Nanobody variants against a transcriptional regulator

Target, a transcriptional regulator (possibly a single domain of it): MNSHIRYKGYEVAPAAQQLPNGLFAANLTIEKTSANHGQAYSFDALDYFFDEEHALAYAFRWGRMWIDNHQ

Starting nanobody, numbered sequentially along the chain: EVQLVESGGRLVRTGGSLRLSCAASGFTSDPDIMGWFRQAPGKEREVVAAIRWSDGSTWHADFVKGRFTISRDNAKNTVYLQMNSLKPEDTAVYYCAAGSEETGLFNGGARYWGQGTQVTVSS

Co-folded model of the target and the binder:
Amino acid sequence: MNSHIRYKGYEVAPAAQQLPNGLFAANLTIEKTSANHGQAYSFDALDYFFDEEHALAYAFRWGRMWIDNHQ
Amino acid sequence: EVQLVESGGRLVRTGGSLRLSCAASGFTSDPDIMGWFRQAPGKEREVVAAIRWSDGSTWHADFVKGRFTISRDNAKNTVYLQMNSLKPEDTAVYYCAAGSEETGLFNGGARYWGQGTQVTVSS
């Protein structure tokens, strides 16, 4: 199992970046799983959280909503 | 109906101190997060400090670290911002905000906002 989660033909890779100030930034990469030319979208600092797991969950939920609104 | 009411903003001299208060009402349960934001004329709103209600964890922006302290009253839904060593660049309207940690702290998380209280720091 890779670190990505599949959703409607995309690979969704949430990440939580720990910052020096003690918060976690919710980051996200979305890749379309087309055969020859994956299209990748990077979203940095979607929002900030006290807990790493909340940042990851938020990034994943945000990614699903983004995909749903992109056709 | 949830309401946040800020108070305590006024004119102070450089180097002075000020304490802002934010009284929250209308909540059926405690908010997850409360915080202070500020907006100077012609600038974007920026986060100053935040506090997680469940355990009292705090966060302060680097530009105020060591000078401002967010705190809360355990017996009330009230949050404070103690502001020391004030500088003219701290001049802004200060807003109290409340929201859910699961929906984020700053960009999409604050659900309720106060009307703001003006802080003016003269040289």

All structures and binding effects described here were computed, and however reasonable they look, none was measured.

The first variant carried Ile33Val in CDR1. The starting nanobody had no reliable pose, so no contacts could be assigned to Ile33. The mutation was strongly favored by the calculation, and the variant became the current lead. Val33 rested against Phe50 in a target loop. Valine is one carbon smaller than isoleucine, which may have let the aromatic ring settle against the nanobody.

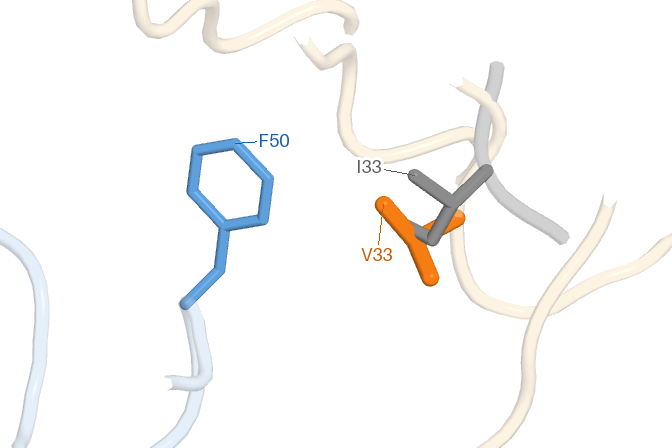
Ile33Val beside target Phe50, with the old side chain in gray, the new one in orange and target residues in blue. Here and below, any dashes link polar atoms that lie close in one sampled model; only those that persist from model to model count as bonds in the text.

Trp59Tyr changed a CDR2 residue that lay against target Asn21, Leu23 and Phe50. Predicted affinity was much lower than for the current lead, and the variant could not be placed reliably. Tyrosine is also aromatic, but its single ring probably covered too little of this largely nonpolar patch.

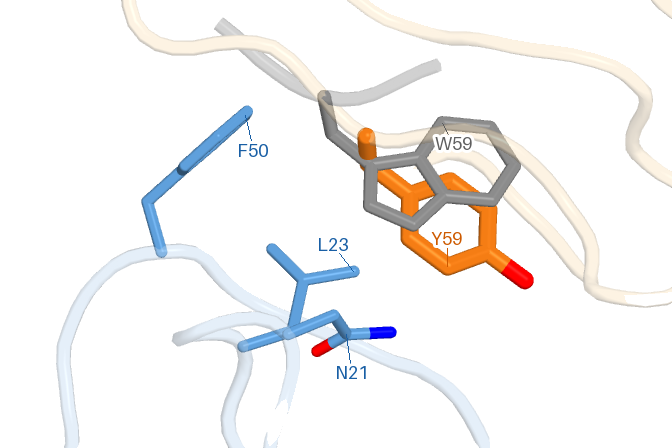
Trp59Tyr with target Asn21, Leu23 and Phe50.

In CDR3, Phe106Arg replaced a ring that touched target Leu23, Tyr48 and Phe50, at a position whose backbone hydrogen-bonded to target Asp47. The predicted effect was strongly negative. Arg106 kept the backbone bond, contacted Asp47 and Tyr48 and hydrogen-bonded to Tyr48, but no longer reached Leu23 or Phe50. The pose shifted, and nanobody Glu101 lost its salt bridge to target Arg61 and approached the like charge of target Asp51. New contacts, from nanobody Glu102 to target His54 and nanobody Leu105 to target Leu23, apparently did not compensate.

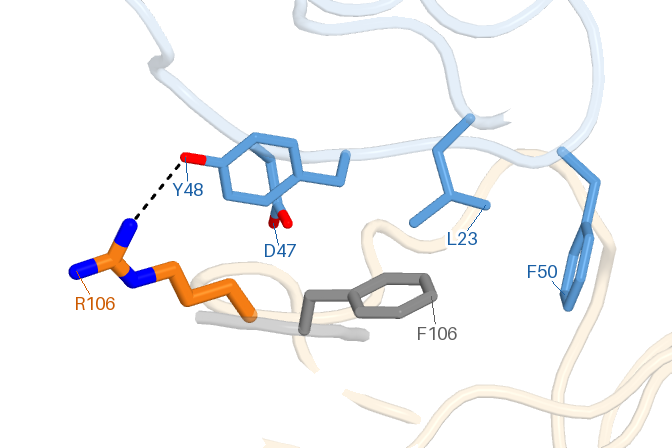
Phe106Arg with target Leu23, Asp47, Tyr48 and Phe50.

Asn107Asp altered the next CDR3 residue, which hydrogen-bonded to the backbone of target Leu46, touched target Asp47 and bonded to it through its own backbone. The calculation strongly disfavored this variant and gave no dependable pose. Aspartate lacks the amide's hydrogen-bond donor and would put a negative charge beside Asp47, and either could explain the result.

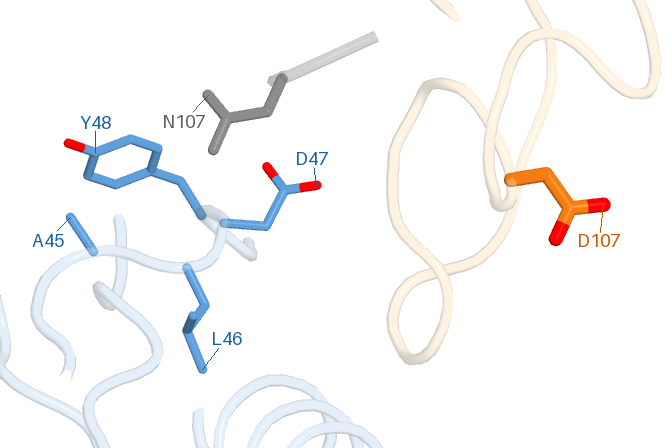
Asn107Asp, laid onto the earlier design's pose, with target Ala45, Leu46, Asp47 and Tyr48.

Glu102Tyr put an aromatic ring at a CDR3 position that leaned on Arg61 in a target helix. The variant was predicted to bind much more weakly, and its placement was uncertain. A flexible, acidic side chain may suit the surroundings of that arginine better than a bulky ring.

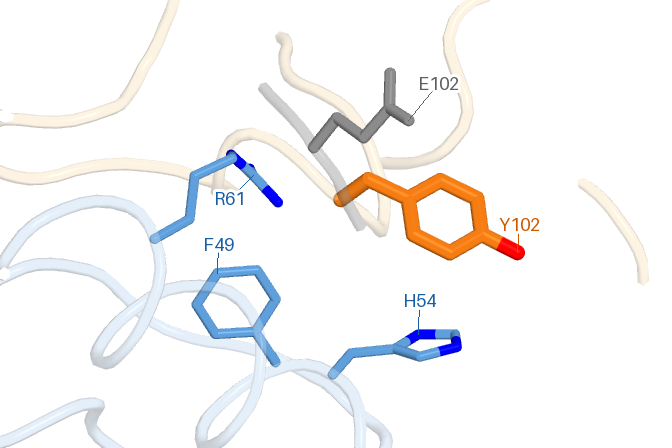
Glu102Tyr with target Phe49, His54 and Arg61.

Asp32Asn in CDR1 was paired with Glu101Ile in CDR3. Both original residues touched target His54, and Glu101 also contacted target Ala57 and formed a salt bridge with Arg61. The pair was predicted to be highly deleterious, and no clear binding mode emerged. Isoleucine could not have kept the salt bridge, but the effects of the two mutations were not separated.

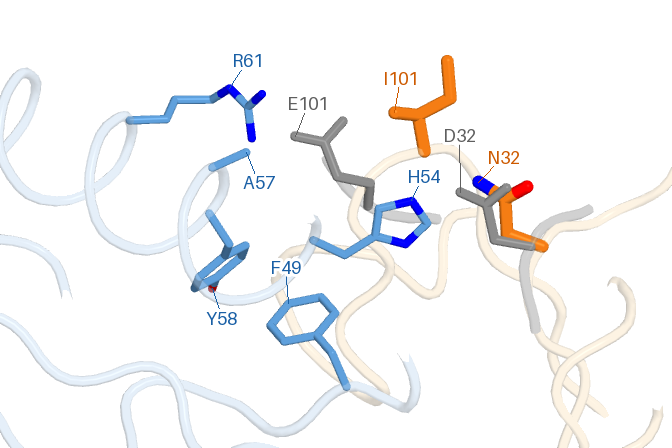
Asp32Asn and Glu101Ile, laid onto the earlier design's pose, with target Phe49, His54, Ala57, Tyr58 and Arg61.

Arg52Met and Trp59Lys were made together in CDR2. Arg52 lay against target Phe50 and formed a salt bridge with Asp51, while Trp59 covered target Asn21, Leu23 and Phe50. Predicted affinity was far lower, with no trustworthy pose. The variant gave up both a charge partner for Asp51 and a broad aromatic surface, and either loss may have mattered.

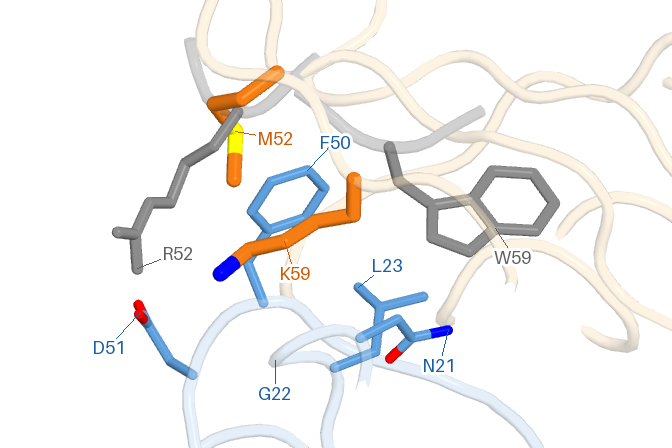
Arg52Met and Trp59Lys with target Asn21, Gly22, Leu23, Phe50 and Asp51.

Another variant combined Gly104Leu and Phe106Val in CDR3. Gly104 only grazed target Asp47, Phe49 and Tyr58, whereas Phe106 sat against target Leu23, Tyr48 and Phe50. The combination was heavily disfavored by the calculation, and its contacts could not be established. Leucine may have been too large for the glycine site, or valine too short to replace the ring.

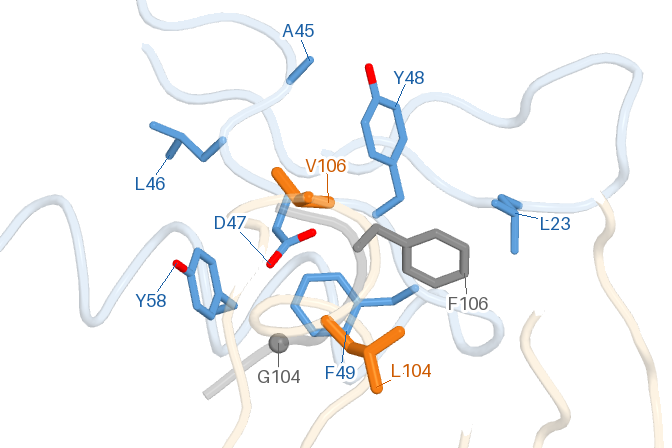
Gly104Leu and Phe106Val, laid onto the earlier design's pose, with target residues including Leu23, Asp47, Tyr48, Phe49 and Tyr58.

Arg52Trp exchanged the CDR2 arginine that touched target Phe50 and paired with target Asp51. This mutation had a large negative predicted effect and left the pose unresolved. Tryptophan cannot form a salt bridge, and its rigid rings may also have fitted poorly beside Phe50.

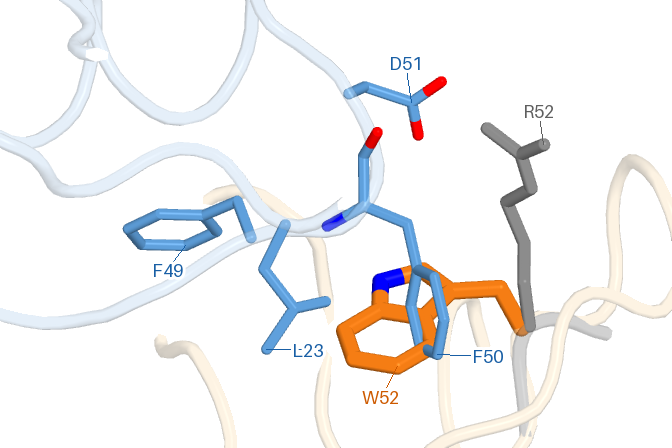
Arg52Trp, laid onto the earlier design's pose, with target Leu23, Phe49, Phe50 and Asp51.

Glu101Trp exchanged the CDR3 glutamate that touched target His54 and Ala57 and paired with target Arg61. The variant was predicted to bind more tightly and became the current lead, with Val33 retained. Trp101 lay along His54, Ala57 and Arg61, and the backbone of nanobody Glu102 gained a hydrogen bond to Arg61. Broad contact with the helix, together with that bond, probably outweighed the lost salt bridge.

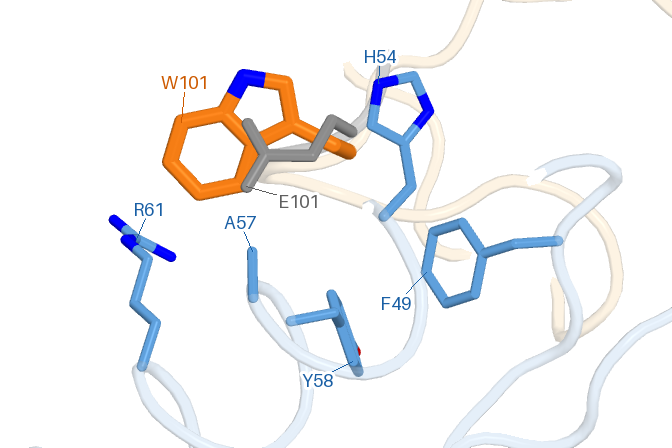
Glu101Trp with target Phe49, His54, Ala57, Tyr58 and Arg61.

Ser57Trp enlarged a small CDR2 residue in contact with target Phe50. Compared with the new lead, predicted affinity was much lower, and the nanobody had no well-defined position. A wide, rigid side chain may have crowded the other nanobody residues gathered around Phe50.

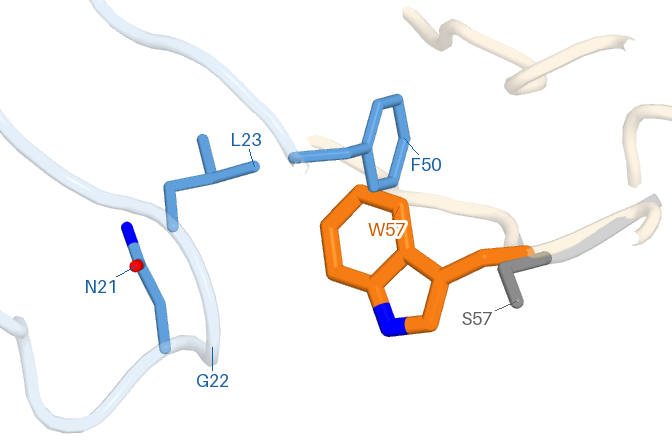
Ser57Trp, laid onto the earlier design's pose, with target Asn21, Gly22, Leu23 and Phe50.

Arg52Glu came with Phe106Tyr. The CDR2 arginine contacted target Phe50 and Asp51, and the CDR3 phenylalanine ring met target Leu23, Tyr48 and Phe50. Together the mutations were predicted to be strongly deleterious, and no reliable complex was obtained. Glu52 would plausibly repel Asp51, although the added hydroxyl at position 106 was not tested alone and may have contributed.

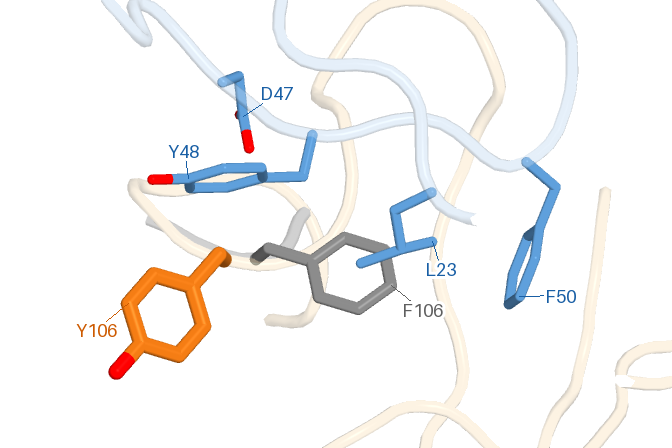
Phe106Tyr with target Leu23, Asp47, Tyr48 and Phe50.

Glu102Ile changed the CDR3 residue whose backbone now hydrogen-bonded to target Arg61. Much weaker binding was predicted, without a settled pose. A backbone bond does not require glutamate, so that contact alone did not explain the result. Since tyrosine had also been disfavored here, the negative charge near Arg61 may have been useful.

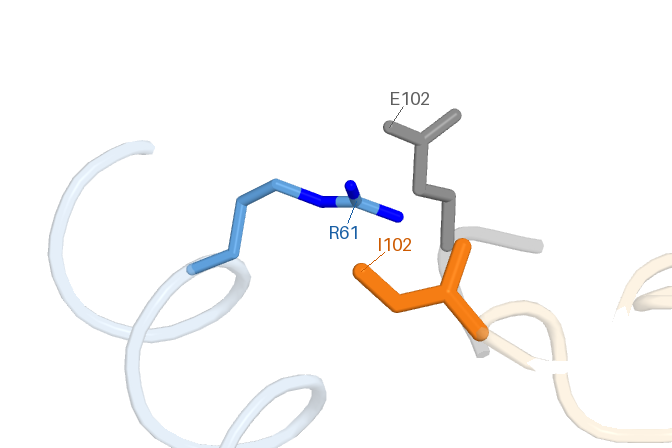
Glu102Ile with target Arg61.

Phe106Asp placed a short acid where the CDR3 ring met target Leu23, Tyr48 and Phe50. The calculation disfavored it by a wide margin and could not position the variant with confidence. Aspartate offers little nonpolar surface, and its charge would probably lie close to target Asp47.

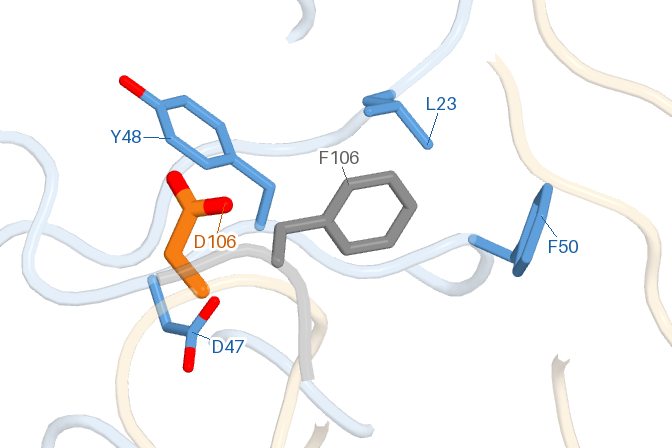
Phe106Asp with target Leu23, Asp47, Tyr48 and Phe50.

Ser57Arg in CDR2 and Asn107Arg in CDR3 were introduced together. Ser57 touched target Phe50, and Asn107 engaged target Asp47 and the backbone of Leu46. The predicted effect was positive, and both mutations joined Val33 and Trp101 in the current lead. Arg57 kept the Phe50 contact and added a hydrogen bond to the backbone of target Gly22, so a long, flexible side chain seemed to fit where tryptophan had not. Arg107 bonded to the backbone of target Ala45 in place of Leu46, kept its interactions with Asp47 and also touched target Tyr48. Added positive charge may have suited this acidic region, but neither arginine could be credited separately.

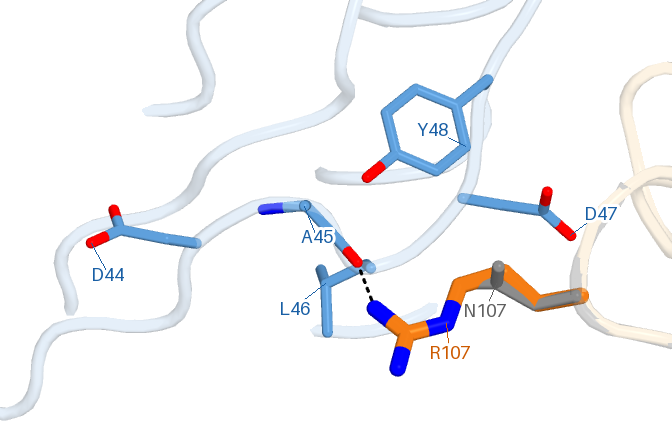
Asn107Arg with target Asp44, Ala45, Leu46, Asp47 and Tyr48.

Phe106His substituted a different aromatic ring at the CDR3 site facing target Leu23, Tyr48 and Phe50. The variant was predicted to bind far more weakly than the current lead, and its pose was uncertain. Histidine is smaller and more polar than phenylalanine. As with arginine and aspartate, the result suggested that this patch preferred a hydrophobic partner.

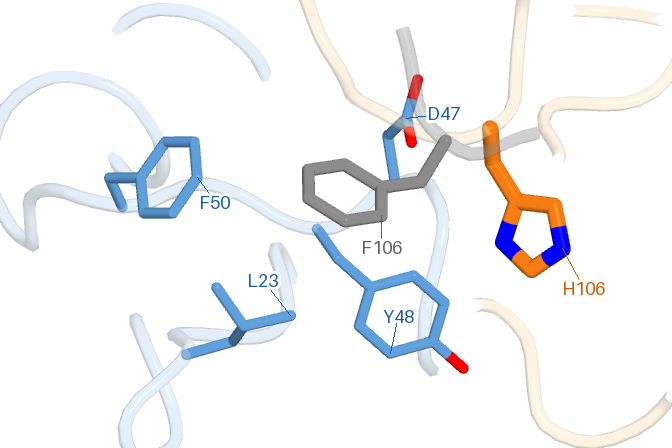
Phe106His with target Leu23, Asp47, Tyr48 and Phe50.

Trp101Glu restored the starting residue at the CDR3 position spanning target His54, Ala57 and Arg61. The reversal was predicted to be highly deleterious. Glu101 touched only His54 and did not recover its earlier salt bridge, which supported the idea that covering the helix was what made tryptophan valuable.

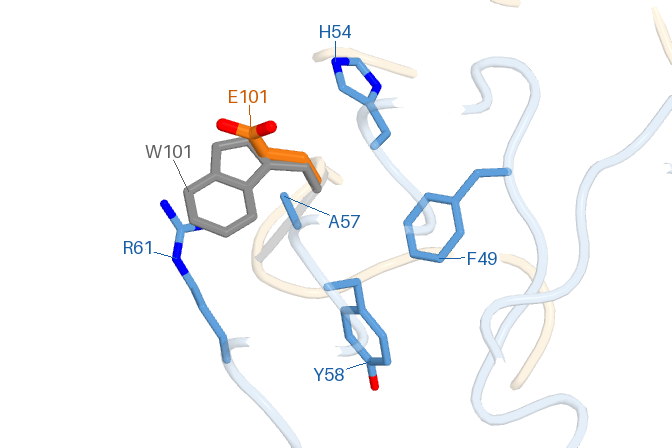
Trp101Glu with target Phe49, His54, Ala57, Tyr58 and Arg61.

Leu105Ile moved the side-chain branch of a CDR3 residue whose backbone hydrogen-bonded to target Asp47. Predicted affinity was lower. Ile105 kept the same bond, so the contacts did not account for the difference. Branching closer to the backbone may have made the loop's bound shape less favorable.

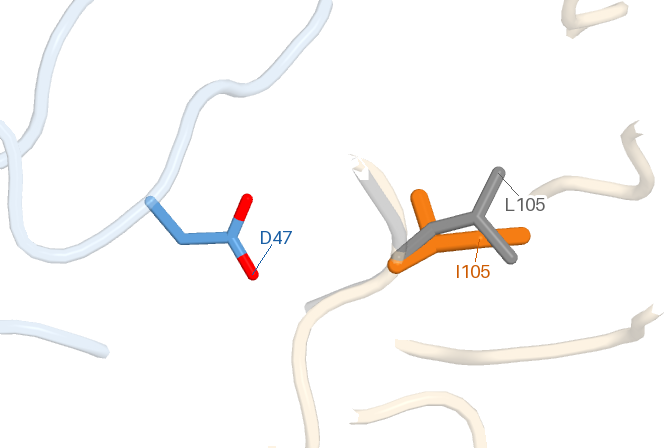
Leu105Ile with target Asp47.

Ser100Asp and Arg107Tyr were combined in CDR3. Ser100 lightly brushed target Phe49, while Arg107 contacted target Asp47 and Tyr48 and bonded to the backbone of Ala45. The predicted effect was large and negative. Asp100 made no consistent target contact, and Tyr107 kept the interactions with Asp47 but lost Ala45 and Tyr48. Nanobody Leu105 gained contacts with target Leu23 and Tyr48, including a bond between its backbone and that of Tyr48. However, nanobody Asp32, Trp101 and Phe106 lost touch with target His54, Arg61 and Phe50, respectively. These scattered losses probably outweighed the gains, though they could not be traced to either mutation alone.

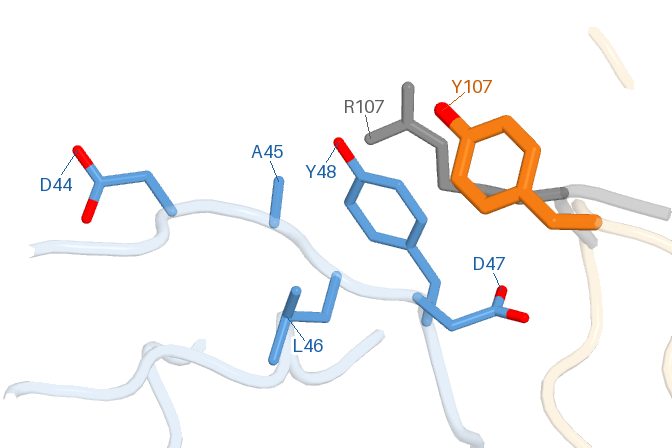
Arg107Tyr with target Asp44, Ala45, Leu46, Asp47 and Tyr48.

The best design of the series carried Ile33Val, Ser57Arg, Glu101Trp and Asn107Arg. It was predicted to bind much more tightly than the starting nanobody, and its interface was modelled with confidence.

Its sequence was: EVQLVESGGRLVRTGGSLRLSCAASGFTSDPDVMGWFRQAPGKEREVVAAIRWSDGRTWHADFVKGRFTISRDNAKNTVYLQMNSLKPEDTAVYYCAAGSWETGLFRGGARYWGQGTQVTVSS

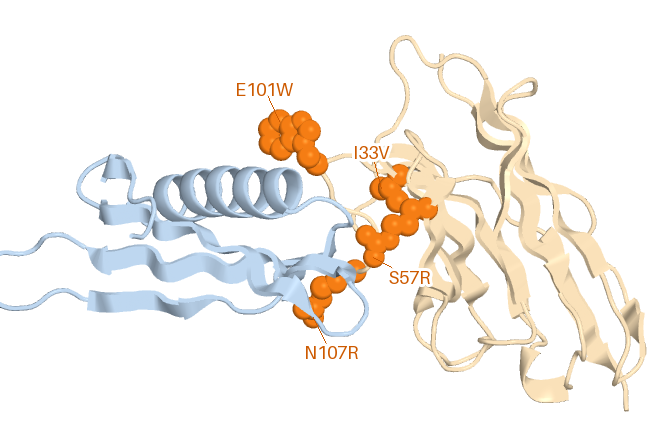
The whole final complex, with the target in pale blue, the nanobody in pale orange and the side chains that differ from the start as orange spheres.

Overall, the predictions favored a binder that closely surrounded target Phe50, using nanobody Val33, Ala50, Arg52, Arg57, Trp59 and Phe106. Valine was much preferred to isoleucine at position 33, and tryptophan to tyrosine at 59. Position 106 did best with phenylalanine against target Leu23, Tyr48 and Phe50, and position 52 with an arginine able to pair with target Asp51. On the target helix, the calculation favored a broad aromatic side chain at nanobody position 101, across target His54, Ala57 and Arg61, with nanobody Glu102 and Asp32 retained nearby. Along the target strand, the backbones of nanobody residues 105 to 107 bonded to Asp47, with leucine preferred to isoleucine at 105. Arginines at 57 and 107, both reaching the target backbone, were favored as a pair.

The predictions argued against acidic side chains at nanobody positions facing target Asp47 and probably Asp51, polar or charged replacements for Phe106, tryptophan at 52 or 57, and tyrosine or isoleucine in place of Glu102.